# Editing an antibody Fv against a Thoeris anti-defense 2-like protein

The surface covered by this antibody Fv included an acidic loop, a proline-bearing loop, and neighbouring strands and helices. It belongs to a Thoeris anti-defense 2-like domain-containing protein from Cytobacillus, of which the sequence below may be one domain. All structures and binding effects described here were predicted, and none was measured.

Target: MNIQEAAKKAKEQGKHIQRDTDGGWECIKIKPTDSSDRCILVVIDGPKVSKTKPNAQRRGWQPSASDIVANDWIVVD

Starting Fv: VH: EVQLVESGGGLVQPGGSLRLSCAASGLTISKYAMSWVRQAPGKGLEWVSVFYKRGSTNNADSVKGRFTISRDNSKNTLYLQMNSLRAEDTAVYYCARDYGGLGMDVWGQGTTVTVSS VL: DIQMTQSPSSLSASVGDRVTITCRASQSFEFFLNWYQQKPGKAPKLLIYAADILQSGVPSRFSGSGSGTDFTLTISSLQPEDFAIYYCQEYDLYTQKSTFGPGTKVDIK

The two are predicted to dock like this:
Amino acid sequence: MNIQEAAKKAKEQGKHIQRDTDGGWECIKIKPTDSSDRCILVVIDGPKVSKTKPNAQRRGWQPSASDIVANDWIVVD
Amino acid sequence: EVQLVESGGGLVQPGGSLRLSCAASGLTISKYAMSWVRQAPGKGLEWVSVFYKRGSTNNADSVKGRFTISRDNSKNTLYLQMNSLRAEDTAVYYCARDYGGLGMDVWGQGTTVTVSS
Amino acid sequence: DIQMTQSPSSLSASVGDRVTITCRASQSFEFFLNWYQQKPGKAPKLLIYAADILQSGVPSRFSGSGSGTDFTLTISSLQPEDFAIYYCQEYDLYTQKSTFGPGTKVDIK
């Protein structure tokens, strides 16, 4: 799925988008929003030994050129 | 208890080959990315290679074409095949569980590779 | 590839001092920055991941901050057991490769 299709579907369902590939994308997801936060990067996995905070988030995520043209986007909870 | 144990280090001549093993217990290595990291005597840490959960791999430029990382899921063991060894490959080699860039949280004790005439 | 620097390369401080170590990248990357502690003869130990998340079992005097190209590890009150070398490590989401910084040695005065 391209980023447009994935983001549209995720907004409709209140879900997130993710690249379906090896590496760091296994550990992060993106919440598309129309708010001043823009898209929000959410850390979904990491070392389980210490969690002093809920899932870390970063506001204002912007896609790279590679992300924009990618066709491996999926919708995730 | 989660544990990684490296083995297979030793003394080898330049141009030689060596295979390192990393046996895991208390974790299933196929569920994680796994990395090799080395440290030359008196030097810093250098990332060497990674085997990702789905089977893709990457190598540092310094070892590209000479080292091959592999995984045997049935033995729960990670390997590093090192060919065309050079003096600058002399180091302690660690294996580590790698959270895809969110840190290496479990490390072995290391195994020492010495490349010398 | 991303080049990593650490500053200072070494420092000496007294027990109780606030210590600040900086890691700088040649390119911006936001959150795949990790900090490790290594004591002589031991494997590295993960302290902080994702720039600011404290690993379990790590004392709360350790903290991380930063974004973009500049990242900081802070020890709020240095203890005798904090004598070690500290490494930052980046992961490039797009090349899927990692780079360690050159390390910062912390000695107790």

Binder residues are marked HC (heavy chain) or LC (light chain), and unmarked residues belong to the target. Numbering is sequential along each chain and follows no antibody scheme.

At the start, CDR-H2 met the acidic loop at D20–G23, while HC Y99 and LC Y49 flanked P47. CDR-L1 and CDR-L2 reached the strand residues L41 and R58, and CDR-L3 touched G24, W25, S64 and D67. Each variant was compared with the parent, the best design up to that point.

## HC G100D and LC D52L

Combining HC G100D with LC D52L left the ranking about the same, and the parent stayed. The CDR-H3 aspartate hydrogen-bonded to the backbone of G24, which glycine had only grazed, but brought negative charge near E26. The leucine gave up a salt bridge to R58, which paired with LC E30 instead. Gains and losses may have cancelled.

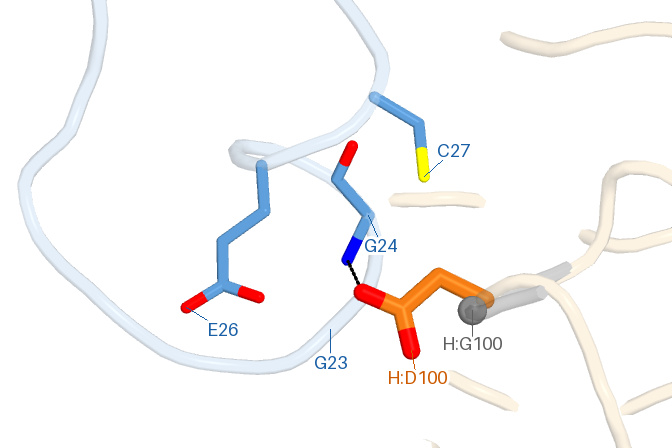
HC G100D beside target G23, G24, E26 and C27, with the old side chain gray, the new one orange and target residues blue. Each close-up shows one of several predicted models, with close polar atoms joined by dashes; some don't hold up in repeat predictions, and the text doesn't count them.

## LC Q96K

LC Q96K ranked level with the parent and was not kept. Lysine in CDR-L3 preserved glutamine's hydrogen bond to the D22 backbone and also touched G23, while heavy-chain contacts with E26 and C27 lapsed. Its positive charge formed no salt bridge with the acidic loop.

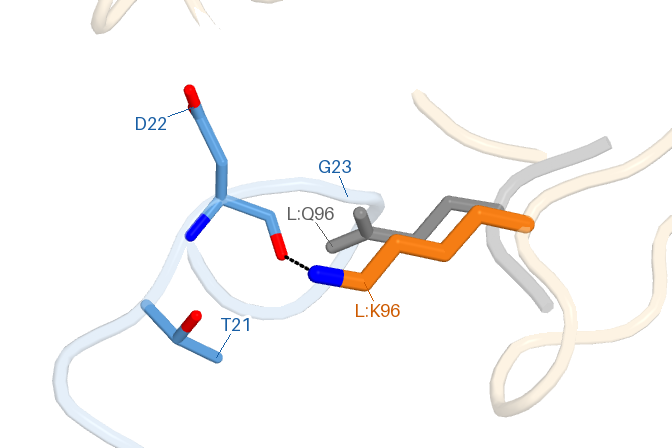
LC Q96K near target T21, D22 and G23.

## LC E30F and LC Y94D

The variant carrying LC E30F and LC Y94D ranked higher and became the parent. The CDR-L1 glutamate had lacked a consistent partner, whereas phenylalanine lay against L41, R58, G60 and W61, a patch whose nonpolar surfaces suit a ring. In CDR-L3, aspartate hydrogen-bonded to S64 but replaced tyrosine's bond to D67 with a close approach of like charges. The new packing is the more plausible source of the gain, although the edits were not separated.

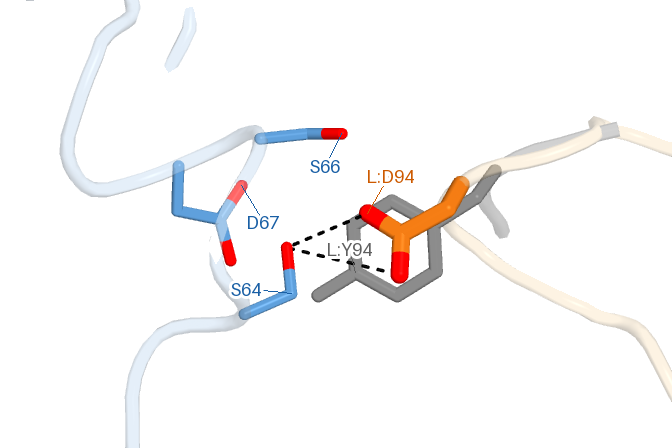
LC Y94D near target S64, S66 and D67.

## HC R54K

With HC R54K the ranking hardly moved, so arginine remained. Lysine kept the salt bridge to D20 and the backbone hydrogen bond to D22. It lost the T21 contact, and neither it nor HC K53 now paired with E26. A positive charge near D20 appeared sufficient at this CDR-H2 position.

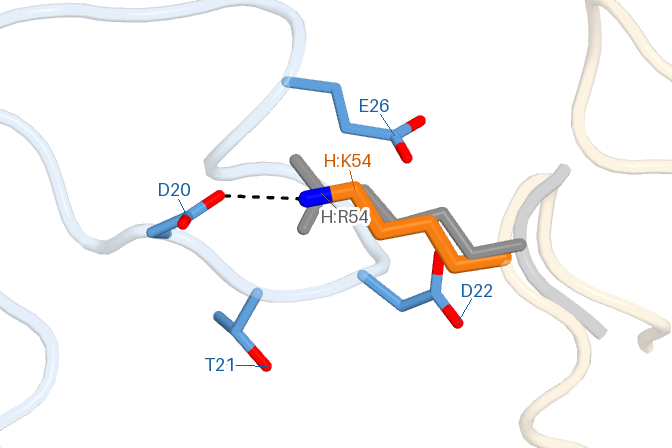
HC R54K with target D20, T21, D22 and E26.

## HC Y99F and LC Y49S

HC Y99F together with LC Y49S ranked alongside the parent, which was retained. Phenylalanine still covered G46 and P47, though no longer D45. The framework serine merely brushed P47, losing tyrosine's packing and its hydrogen bond to the K48 backbone. Aromatic rings stack well on proline, and the remaining ring may have been enough.

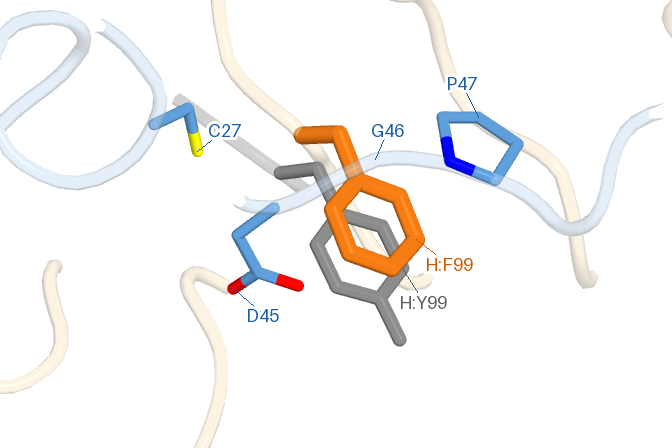
HC Y99F with target C27, D45, G46 and P47.

## HC S56F, LC F30I and LC Y91S

A variant with HC S56F, LC F30I and LC Y91S ranked lower and was discarded. HC F56 stayed against D22 but lacked serine's hydrogen-bonding hydroxyl. LC I30 left the L41–W61 patch, and LC S91 no longer reached G24, whose backbone the tyrosine had hydrogen-bonded. Every edit removed an interaction, so the cost could not be assigned to one.

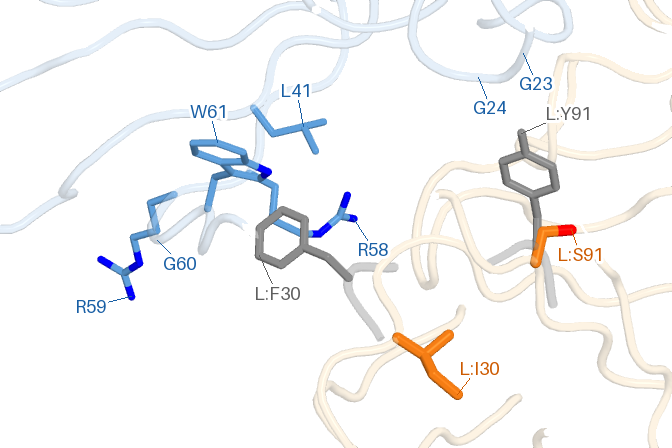
LC F30I and LC Y91S with target G23, G24, L41 and R58–W61.

## LC F30L

On its own, LC F30L made little difference to the ranking and was not adopted. Leucine touched only W61, giving up L41, R58 and G60. The ring's broad footprint was therefore not essential in this parent.

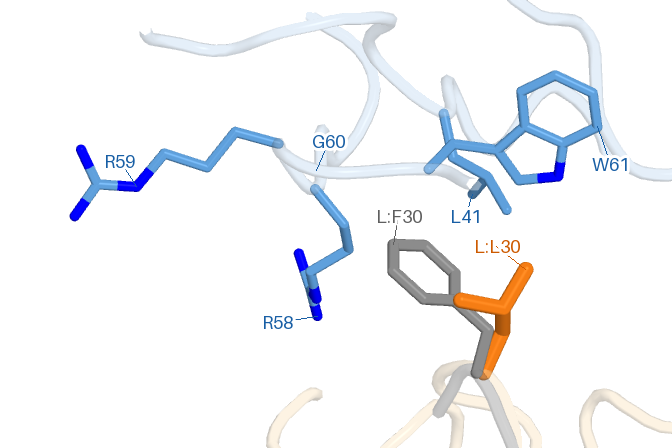
LC F30L beside target L41 and R58–W61.

## LC F30D, LC F31Y and LC Q96K

LC F30D, LC F31Y and LC Q96K together ranked about equal to the parent, which stood. The aspartate lost the patch entirely. Next door, tyrosine kept the R58 contact, reached L41 and hydrogen-bonded to the R59 backbone, perhaps compensating. LC K96 again kept the D22 backbone bond and touched G23, while heavy-chain salt bridges to E26 disappeared.

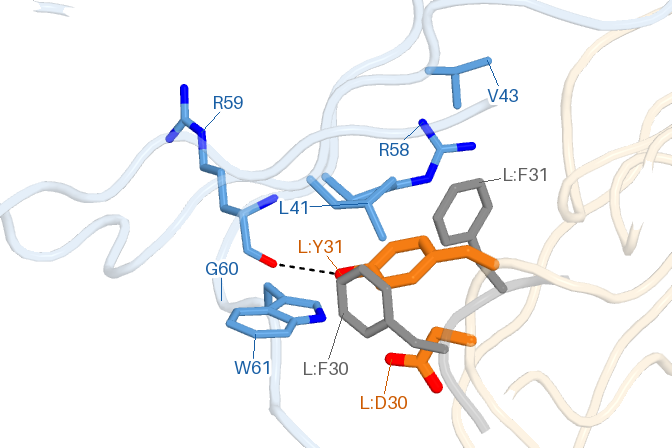
LC F31Y and LC F30D with target L41, V43 and R58–W61.

## HC G55K and LC D94H

No clear change in rank followed HC G55K and LC D94H, and neither was carried forward. Lysine lost glycine's backbone hydrogen bond to D22, and the E26 salt bridges also lapsed. Histidine removed the like-charge pairing and hydrogen-bonded to both S64 and D67. Either that better chemical match was offset, or LC position 94 mattered little.

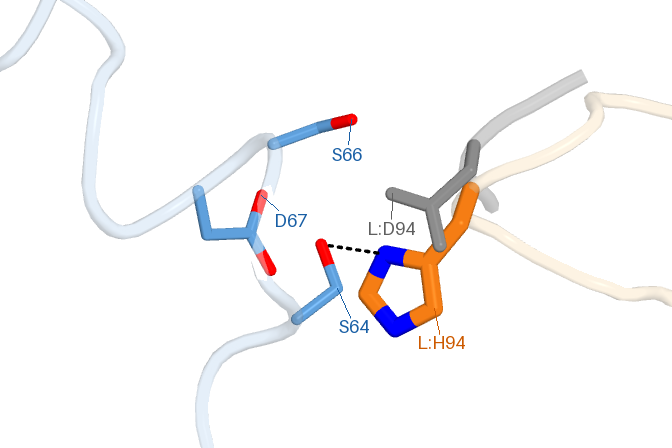
LC D94H near target S64, S66 and D67.

## LC L54V, LC S56Y and LC Q96T

Introducing LC L54V, LC S56Y and LC Q96T gave a variant that ranked higher, and it replaced the parent. In CDR-L2, valine lost leucine's backbone hydrogen bond to K48, but LC Y56 made a main-chain bond to K48 and lay along K48, V49 and S50, where serine had scarcely reached. Threonine gave up the D22 backbone bond, and the E26 salt bridges were lost too. Wider coverage of the proline-bearing loop probably outweighed these losses, though tyrosine was not tested alone.

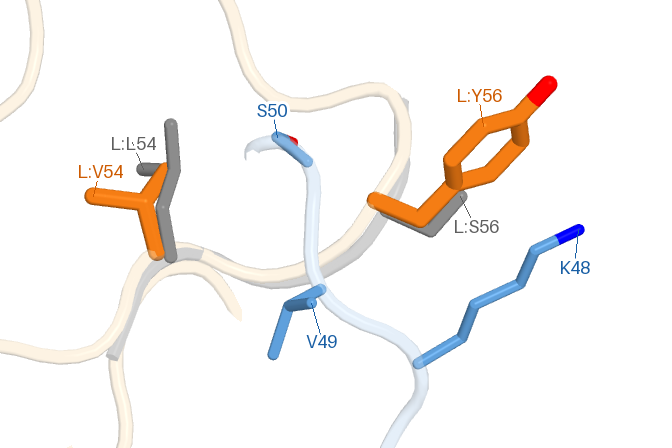
LC S56Y and LC L54V beside target K48, V49 and S50.

## LC F29I

The single edit LC F29I ranked higher and was carried into the next parent. Neither side chain made lasting contact with the target. Elsewhere, LC L93 took over the I28 contact from LC F32, and LC I53 left V49 and A56. These shifts do not explain the gain, which may reflect a change in how CDR-L1 was supported.

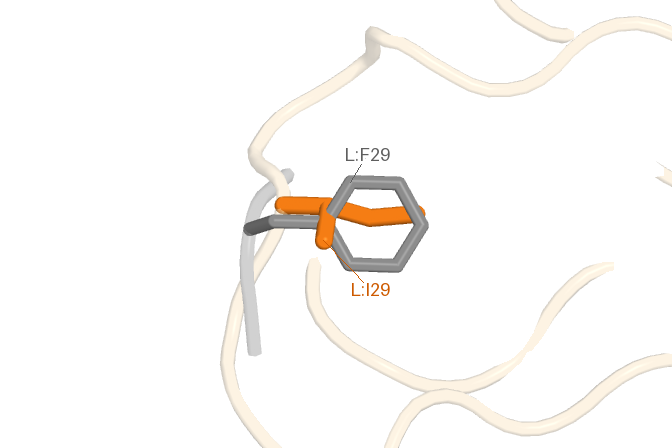
LC F29I, with no target residue close enough to be drawn.

## LC Q55E and LC L93I

Pairing LC Q55E with LC L93I lowered the ranking, so both were dropped. Glutamate lost glutamine's packing against P47 and formed no salt bridge with nearby K48. Isoleucine, which branches closer to the backbone than leucine, kept W25 but missed I28. LC Y56 also lost its main-chain bond to K48, so loosening at either site could have been responsible.

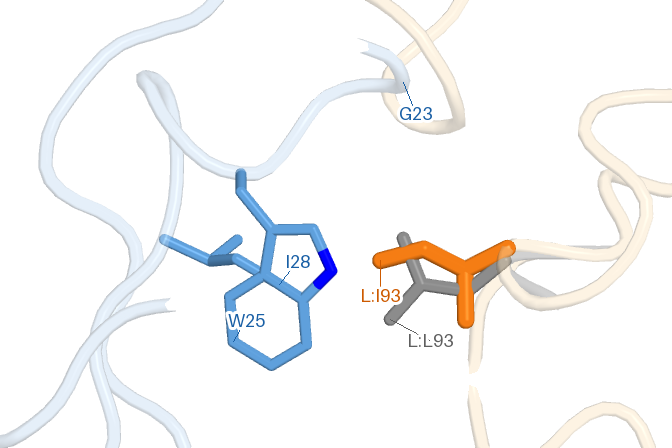
LC L93I with target G23, W25 and I28.

## LC A50P

LC A50P ranked below the parent and was set aside. The backbone hydrogen bond to R58 survived, and some packing was gained elsewhere, although LC Y91 lost its bond to the G23 backbone. The contacts offer no clear explanation; proline's rigid ring may have strained CDR-L2.

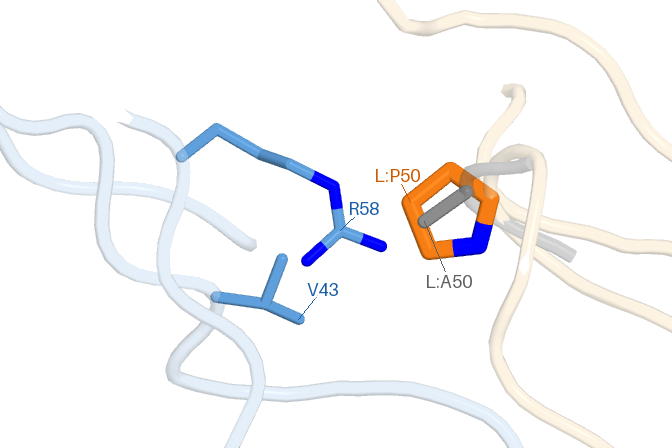
LC A50P near target V43 and R58.

## HC Y52N and LC Y49E

With HC Y52N and LC Y49E, the variant ranked lower and the parent was kept. Asparagine still touched D22 and G23, but nearby HC R54 lost its packing and backbone contact with D20. Glutamate retained packing against P47 while losing G46, V49 and the hydrogen bond to the P47 backbone. Since serine had been tolerated at LC position 49 in an earlier parent, the added charge or the heavy-chain edit may have mattered more than the missing light-chain ring.

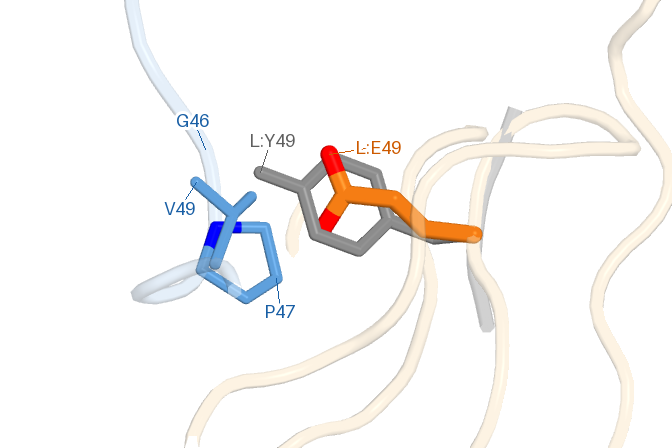
LC Y49E beside target G46, P47 and V49.

## HC Y52K, LC F30I and LC Y56R

The combination of HC Y52K, LC F30I and LC Y56R ranked far lower and was not retained. Lysine touched D22 without forming a salt bridge and lost G23, while the HC R54 contacts with D20 again thinned. Isoleucine abandoned the L41–W61 patch and only skimmed Q62. Arginine lost tyrosine's packing and main-chain bond, and its charge was a poor match for K48. Removing aromatic rings at several separate sites probably compounded the cost.

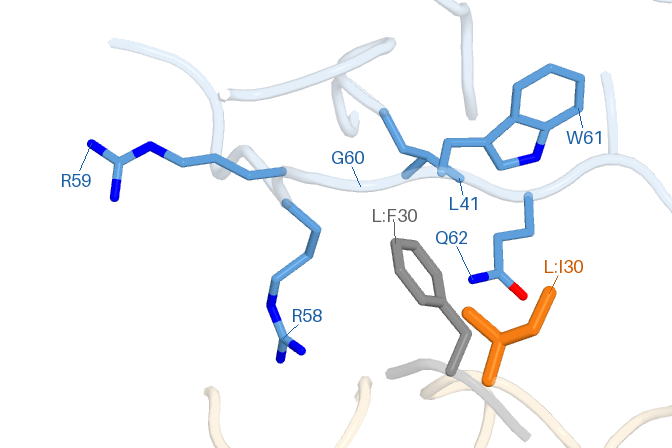
LC F30I with target L41 and R58–Q62.

## The resulting design

The best design overall was the LC F29I variant, which also carried LC E30F, L54V, S56Y, Y94D and Q96T, with the heavy chain unchanged. It ranked far higher than the start, and its interface was predicted with confidence.

Final Fv: VH: EVQLVESGGGLVQPGGSLRLSCAASGLTISKYAMSWVRQAPGKGLEWVSVFYKRGSTNNADSVKGRFTISRDNSKNTLYLQMNSLRAEDTAVYYCARDYGGLGMDVWGQGTTVTVSS VL: DIQMTQSPSSLSASVGDRVTITCRASQSIFFFLNWYQQKPGKAPKLLIYAADIVQYGVPSRFSGSGSGTDFTLTISSLQPEDFAIYYCQEYDLDTTKSTFGPGTKVDIK

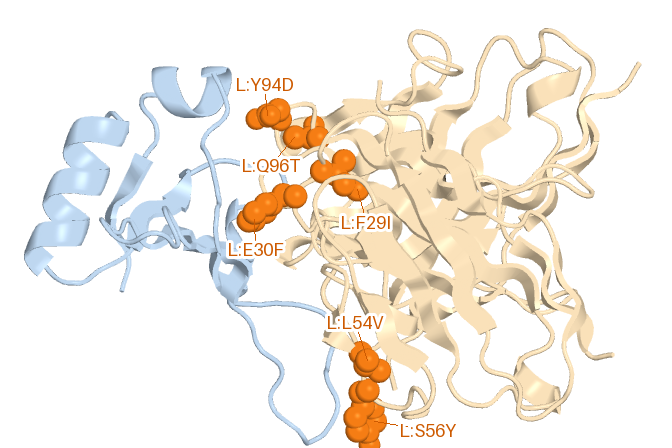
The final complex, with the target pale blue, the binder pale orange and side chains that differ from the start as orange spheres.

## What this target wants from a binder

At the acidic loop, the predictions favor a positive side chain at HC 54 facing D20, with small HC G55 and HC S56 hydrogen-bonding to D22. They also favor keeping HC Y52, although it was only ever replaced alongside other edits. Salt bridges to E26 appeared dispensable.

Along G46–V49, they favor uncharged, largely aromatic cover from HC Y99, LC Y49, LC Q55 and LC Y56. The patch around L41, R58 and W61 suits a ring at LC 30, though leucine served there, as did aspartate when accompanied by LC Y31 and LC K96. LC L93 fits against W25 and I28, and isoleucine is preferred to phenylalanine at LC 29 despite lying outside the interface. LC positions 94 and 96 seem permissive.

The clearest edit to avoid is proline at LC 50. With less certainty, because they came in combinations, the predictions also disfavor isoleucine at LC 30 or 93, serine at LC 91, phenylalanine at HC 56, and charged side chains at LC 49, 55 or 56.